# Substitutions in an antibody Fv against a BLUF domain-containing protein

The site on this BLUF domain-containing protein from Comamonadaceae posed a mixed chemical problem: a binder had to cover leucines and prolines while accommodating the arginines, carboxylates and histidine among them. All structures and binding changes were computed, and none was confirmed by measurement.

Target sequence: MAYARWIFKGSLVDEYGMALPPVVQAAYGSGYGEDLYGITLFANGHVMQMLEGDNTALQTAARKLRDMSKLFGMEPLLHEPIEVPATKTVSVGLSRYVDLISEHLPPNVQVFNLCEEEICQRTEPGAARDLLLGFI

Starting Fv: VH: QVQLQESGPGLVKPSQTLSLTCSFSGFSLSLGLSWFGWIRQPSGKGLEWLAHIDYNGDTYYNPSLKSRLTISKDTSKNQVSLKITSVTAADTAVYFCAHSYASGPVFFYWGQGTLVTVSS VL: DIQMTQSTSSLSASVGDRVTITCRASQSIDAFLNWYQQKPGKAVKLLIYYGDFLNSGVPSRFSGSGSGTDYTLTISSLQQEDFATYFCQQNYTPPPTFGQGTKLEIK

Predicted complex (target, then binder):
Amino acid sequence: MAYARWIFKGSLVDEYGMALPPVVQAAYGSGYGEDLYGITLFANGHVMQMLEGDNTALQTAARKLRDMSKLFGMEPLLHEPIEVPATKTVSVGLSRYVDLISEHLPPNVQVFNLCEEEICQRTEPGAARDLLLGFI
Amino acid sequence: QVQLQESGPGLVKPSQTLSLTCSFSGFSLSLGLSWFGWIRQPSGKGLEWLAHIDYNGDTYYNPSLKSRLTISKDTSKNQVSLKITSVTAADTAVYFCAHSYASGPVFFYWGQGTLVTVSS
Amino acid sequence: DIQMTQSTSSLSASVGDRVTITCRASQSIDAFLNWYQQKPGKAVKLLIYYGDFLNSGVPSRFSGSGSGTDYTLTISSLQQEDFATYFCQQNYTPPPTFGQGTKLEIK
């Protein structure tokens, strides 16, 4: 019955990000039912994901991500109960191959150029923002 | 590789202040946000969380003990310290320092512990 | 405060046995439940976090399960090095609290 936030970092087997769309889908779902929201950052084969939403849905997504063969080196950075999700959106921050990767993401996913301003616009001050800014 | 080592006085007399230091190494400050905590264990008993300090320097204390506890961090020396005032025999325990990432507290790394005995 | 109860203080088992250690929270903790292994004179080791996530370097014979208030740690085939005390700990609501421990003794 509680909401939660989970942030982890990891690596994709493909440094160009062709494995990123399935990772985004596993994390945030298809948009049906009790989906999760948050931010995925990708650069140079490295990924950081923030997931927010219903804790039951979050546990399911976390298990899917753990079991993905193309995502490795998963390390949790933040895992906490929250009162309410900070955002009701799914967004993806990219440094390269923006057009190519965007073609394979659902249209409701917001794609942005990875920079400090864009992260700050999508987050509130606190540990979660500081972790995401550390990715840059 | 993350390493933590506790240092303490071994023996402290009742009513004195117990001071503990945890030295840590093997962290990349640019890759994550670190929380450090102190946990104690009386002989043959369970674990009791005492305090932790987050990456911003904000402090959190066990409510049953908070009037006697002070945790601090010196990032220039890679040290975290704990003070416990007005000790009694009930404070005799092995004291551990531990590390967590930004989410508190899941304790990923622990020191080996240091025994503190409170005795006249 | 959330009380964590490990109803069994000591277990005896043989190498190769499947061992289950239980932990109950005084209220629902939504899988914010961690398992630790303690051996005398050694640093405590995190085995499992978030209910069923295996920490890096922990053998796959260790697993976690449970939800709500009831959680278990399972060792699928007990090894000689698994002689230790096992603690659960919740990180759902401050203060973080631990179970009193279950000592596993190998026959």

Numbering is sequential along each chain. Binder residues carry HC (heavy chain) or LC (light chain), and unprefixed residues belong to the target. Each design was built from, and compared with, the best so far, called the reference.

## LC Y92->S

LC Y92->S greatly reduced predicted binding relative to the reference. The CDR-L3 tyrosine had rested on P81, and the variant yielded no reliable complex. Serine was probably too small to cover the proline ring.

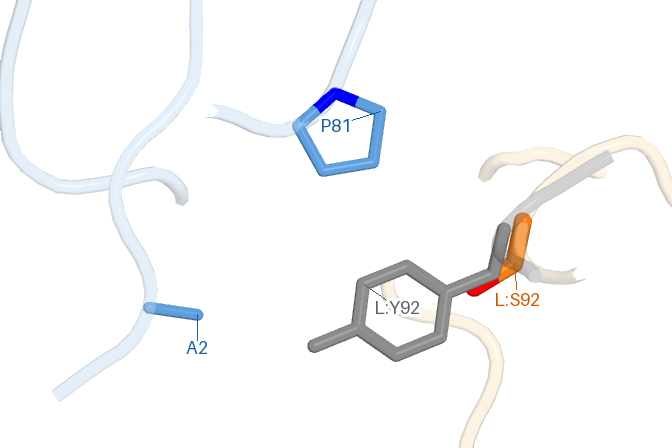
LC Y92->S is shown with A2 and P81, with the old side chain gray, the new one orange and target residues blue. Dashes in these pictures mark polar contacts in a single prediction; only those that persist from model to model count as bonds in the text.

## HC S103->T and LC F53->M

Predicted affinity for HC S103->T with LC F53->M dropped sharply. The serine had grazed L78 and H79, while the phenylalanine had lain against helical A62, R63 and R66. A flat ring may suit those arginines better than flexible methionine, but no dependable structure emerged and neither substitution was isolated.

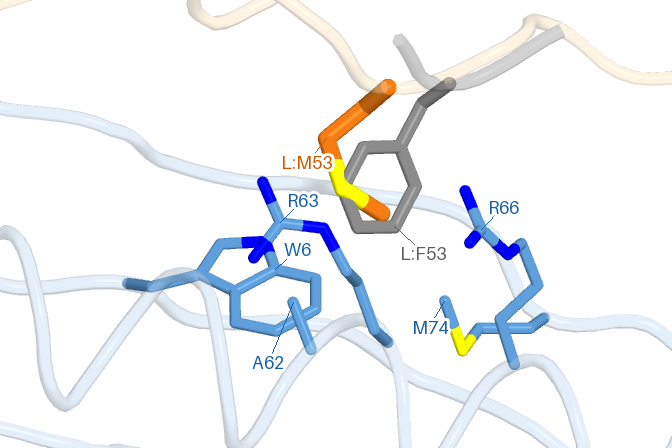
LC F53->M is shown with W6, A62, R63, R66 and M74.

## HC F108->W and LC D52->N

With HC F108->W and LC D52->N, computed affinity fell steeply. The phenylalanine had contacted P76, and the aspartate had formed salt bridges with R63 and R66. New contacts were uncertain; losing the charge was a plausible cause, although tryptophan's bulk could have contributed.

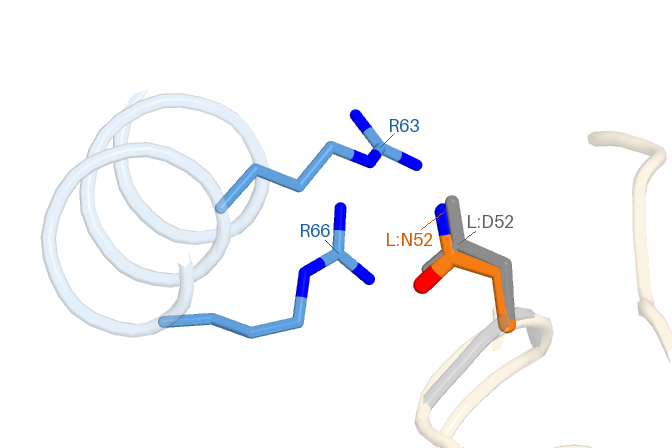
LC D52->N is overlaid on the earlier pose with R63 and R66.

## HC L31->E and HC Y55->V

HC L31->E with HC Y55->V was expected to make binding much weaker. The leucine had only brushed K9, whereas the CDR-H2 tyrosine had packed against and hydrogen-bonded to A127 and D130. The variant could not be placed reliably, perhaps because valine lacks both the reach and the hydroxyl.

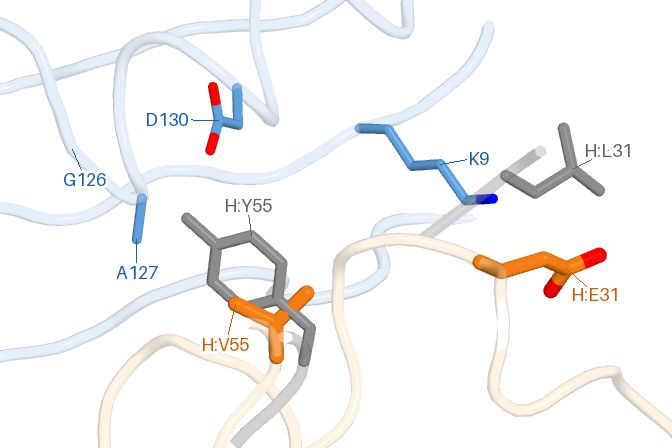
HC Y55->V and HC L31->E are overlaid on the earlier pose with K9, G126, A127 and D130.

## HC L33->Y and LC F53->E

The predicted change for HC L33->Y with LC F53->E was a large decrease in binding. The leucine had sat against D130 and L131, where tyrosine may have been too bulky. Glutamate could in principle pair with R63 or R66, but it removed the ring covering them. The new interface remained unresolved.

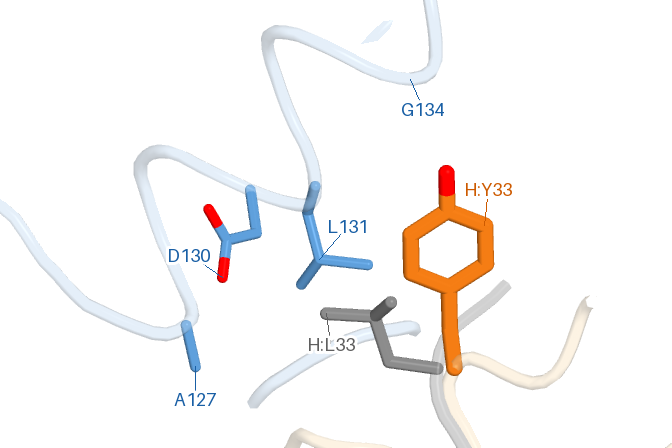
HC L33->Y is overlaid on the earlier pose with A127, D130, L131 and G134.

## HC S103->I and LC Y50->Q

Next to the reference, HC S103->I with LC Y50->Q was predicted to bind far worse. Unlike the lightly engaged serine, the CDR-L2 tyrosine had hydrogen-bonded to N55 and H79 while covering L58, Q59 and H79. Glutamine can hydrogen-bond but probably could not replace that surface, and no trustworthy complex resulted.

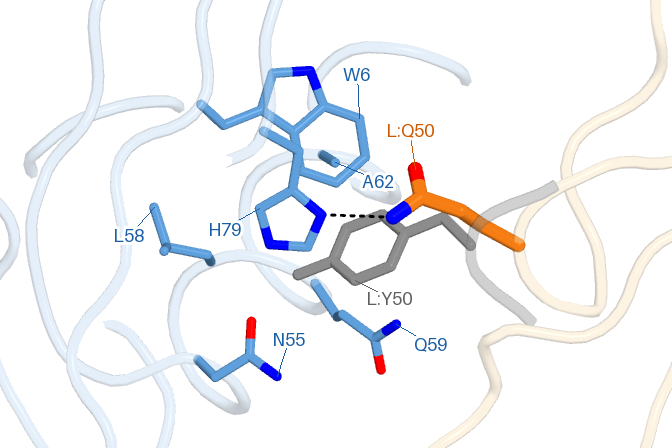
LC Y50->Q is shown with W6, N55, L58, Q59, A62 and H79.

## HC L33->F and LC Y50->R

HC L33->F with LC Y50->R markedly reduced modelled binding. Phenylalanine may have crowded D130 and L131, while arginine put a flexible cation where tyrosine had met L58 and H79. The binding geometry was uncertain, and the effects could not be separated.

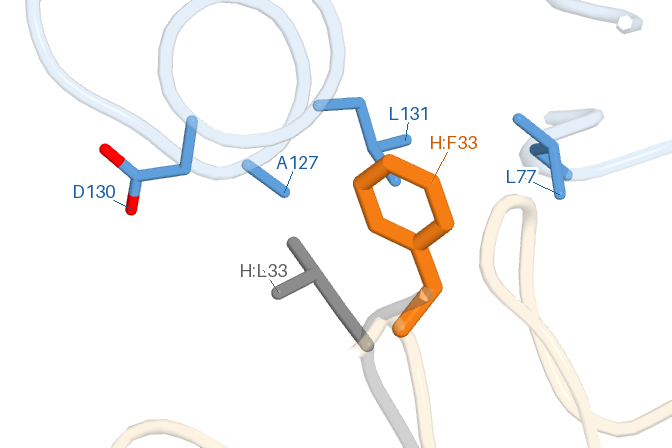
HC L33->F is overlaid on the earlier pose with L77, A127, D130 and L131.

## HC Y101->K

Predicted affinity for HC Y101->K went down substantially. The CDR-H3 tyrosine had hydrogen-bonded to E75 and leaned on L77. Although lysine might have paired with E75, no credible complex emerged, suggesting that opposite charge could not replace the ring's packing.

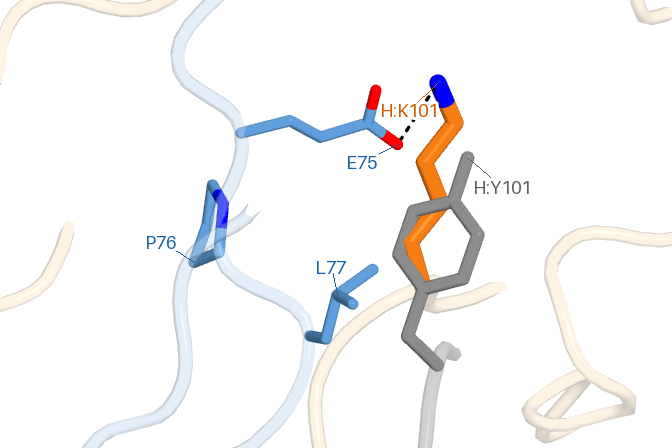
HC Y101->K is shown with E75, P76 and L77.

## LC N91->E

With LC N91->E, computed affinity fell far below the reference. The asparagine had made only glancing contact with H79, and the new arrangement was undetermined, so contacts did not explain the loss. Partly burying a new charge was one possible cost.

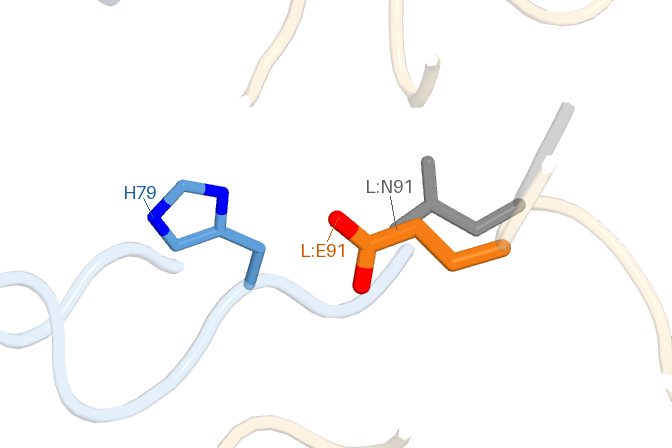
LC N91->E is shown with H79.

## HC S103->T and LC Y92->L

HC S103->T with LC Y92->L was expected to weaken binding greatly. Threonine added a methyl group near L78 and H79, and leucine replaced the ring on P81, leaving no reliable structure. Alongside LC Y92->S, this was consistent with an aromatic preference, although threonine could also have been responsible.

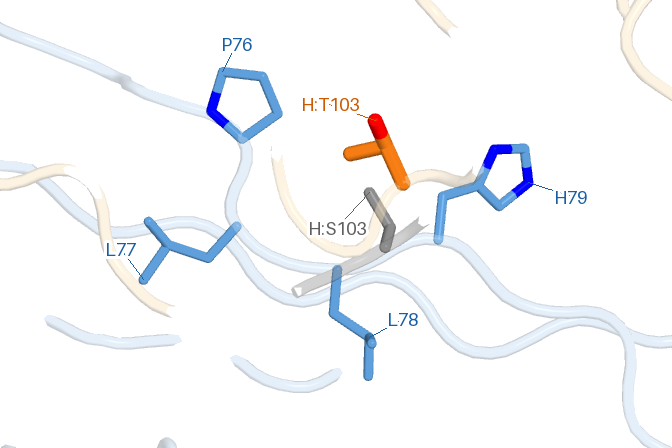
HC S103->T is shown with P76, L77, L78 and H79.

## HC A102->W and LC F32->N

For HC A102->W with LC F32->N, the computed effect was a large loss of binding. The alanine had skimmed L77, possibly leaving no room for tryptophan. The CDR-L1 phenylalanine had spanned H79, E80 and P81, a stretch of strand that asparagine was unlikely to cover. New contacts could not be assigned.

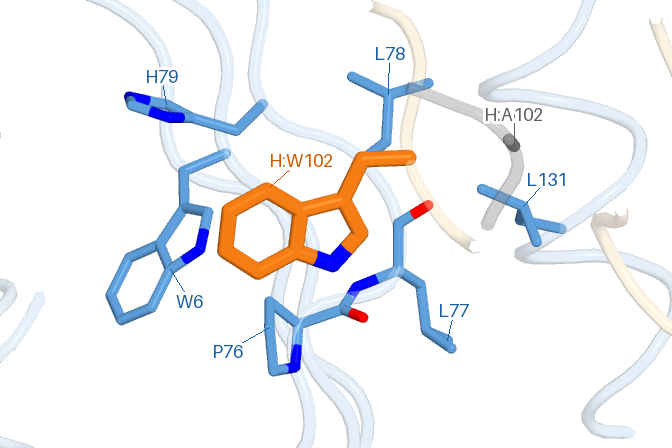
HC A102->W is overlaid on the earlier pose with W6, P76, L77, L78, H79 and L131.

## LC Y50->I and LC Y92->L

LC Y50->I with LC Y92->L was predicted to bind much worse than the reference. The aliphatic replacements removed the rings against L58 and P81 and the hydroxyl bonded to N55 and H79. No convincing complex resulted, suggesting that hydrophobicity alone was insufficient. The starting Fv remained the reference.

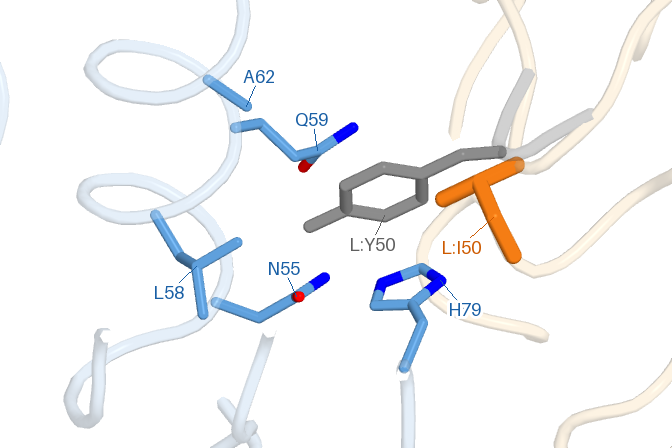
LC Y50->I is overlaid on the earlier pose with N55, L58, Q59, A62 and H79.

## HC L31->Q and HC G104->T

HC L31->Q with HC G104->T improved predicted binding, and both were carried forward. Glutamine gave up leucine's marginal contact with K9. Threonine lightly touched H79, E80 and P81, where glycine had made no persistent contact. It may have filled space or stiffened CDR-H3, but its contribution was not isolated.

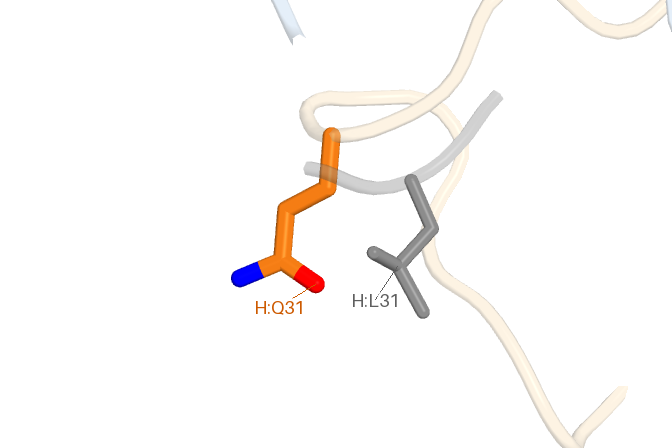
HC L31->Q is shown with the old binder overlaid on the new pose and no target residue close enough to draw.

## LC D30->N

Predicted affinity for LC D30->N went up, and this design became the reference. The backbone hydrogen bond with N55 persisted, and LC F53 gained contact with W6. The unchanged local contact did not explain the gain; removing the charge may have lowered the cost of shedding water.

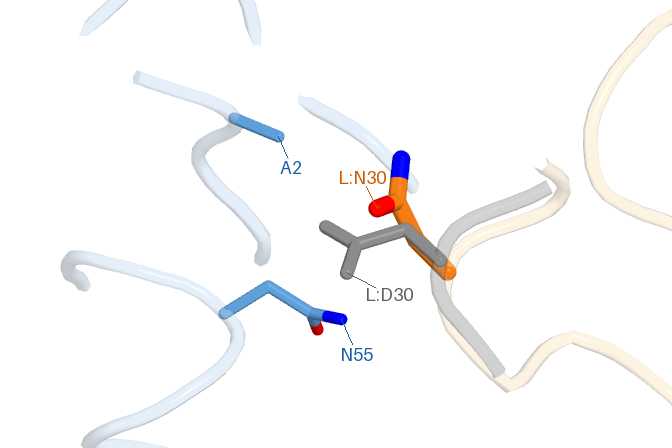
LC D30->N is shown with A2 and N55.

## HC F108->N and LC N55->Y

With HC F108->N and LC N55->Y, computed affinity rose, and both were retained. HC N108 lost phenylalanine's contact with P76, and neither LC N55 nor LC Y55 consistently touched the target. Elsewhere, HC Y101 gained P76 and LC F32 gained A4, while HC S103 lost a hydrogen bond to E80. The benefit may have come from indirect repacking and could not be assigned to either substitution.

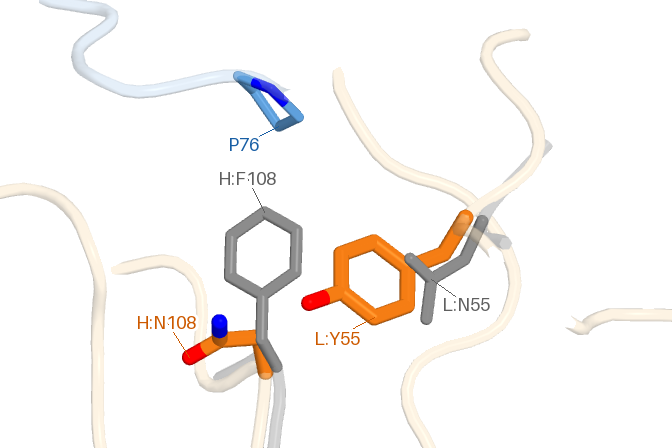
HC F108->N and LC N55->Y are shown with P76.

## The resulting Fv

The best design combined HC L31->Q, HC G104->T, HC F108->N, LC D30->N and LC N55->Y. It was predicted to bind far better than the starting Fv, with a confidently modelled interface.

Final Fv: VH: QVQLQESGPGLVKPSQTLSLTCSFSGFSLSQGLSWFGWIRQPSGKGLEWLAHIDYNGDTYYNPSLKSRLTISKDTSKNQVSLKITSVTAADTAVYFCAHSYASTPVFNYWGQGTLVTVSS VL: DIQMTQSTSSLSASVGDRVTITCRASQSINAFLNWYQQKPGKAVKLLIYYGDFLYSGVPSRFSGSGSGTDYTLTISSLQQEDFATYFCQQNYTPPPTFGQGTKLEIK

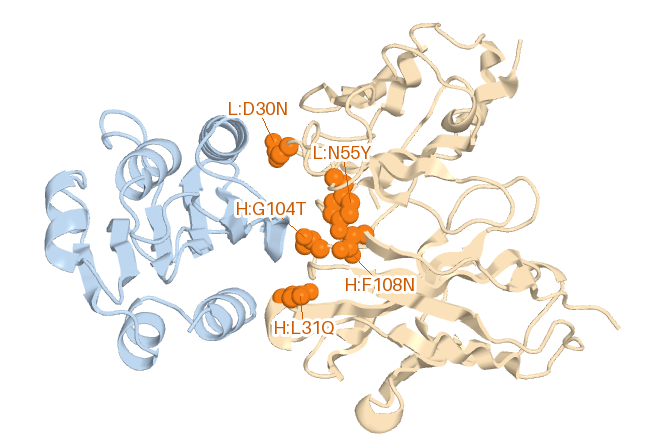
The final complex is shown with the target pale blue, the binder pale orange and side chains differing from the start as orange spheres.

## What the predictions favored

The predictions favored aromatic cover along the target's strand: HC Y101 on P76 and L77, LC Y49 on P76, LC F32 across H79 to P81, and LC Y92 on P81. Single substitutions supported HC Y101 and LC Y92 most directly. Small, polar HC T104 complemented the rings, hydrogen-bonding to the H79 backbone and contacting P81 in the final model.

On the helices, where evidence came from contacts and paired substitutions, the favored arrangement kept LC Y50 against N55 and L58, and acidic LC D52 with aromatic LC F53 against R63 and R66. Aliphatic HC L33, aromatic HC W35 and hydrogen-bonding HC Y55 together covered A127, D130 and L131.

The predictions preferred neutral amides to acids at LC positions 30 and 91. They disfavored designs that replaced the central rings, even with an apparently complementary charge, or enlarged HC L33, HC A102 or HC S103, although those enlargements were never tested alone. Not every ring was needed, as HC F108->N showed, but predicted gains came with the main contacting side chains left intact.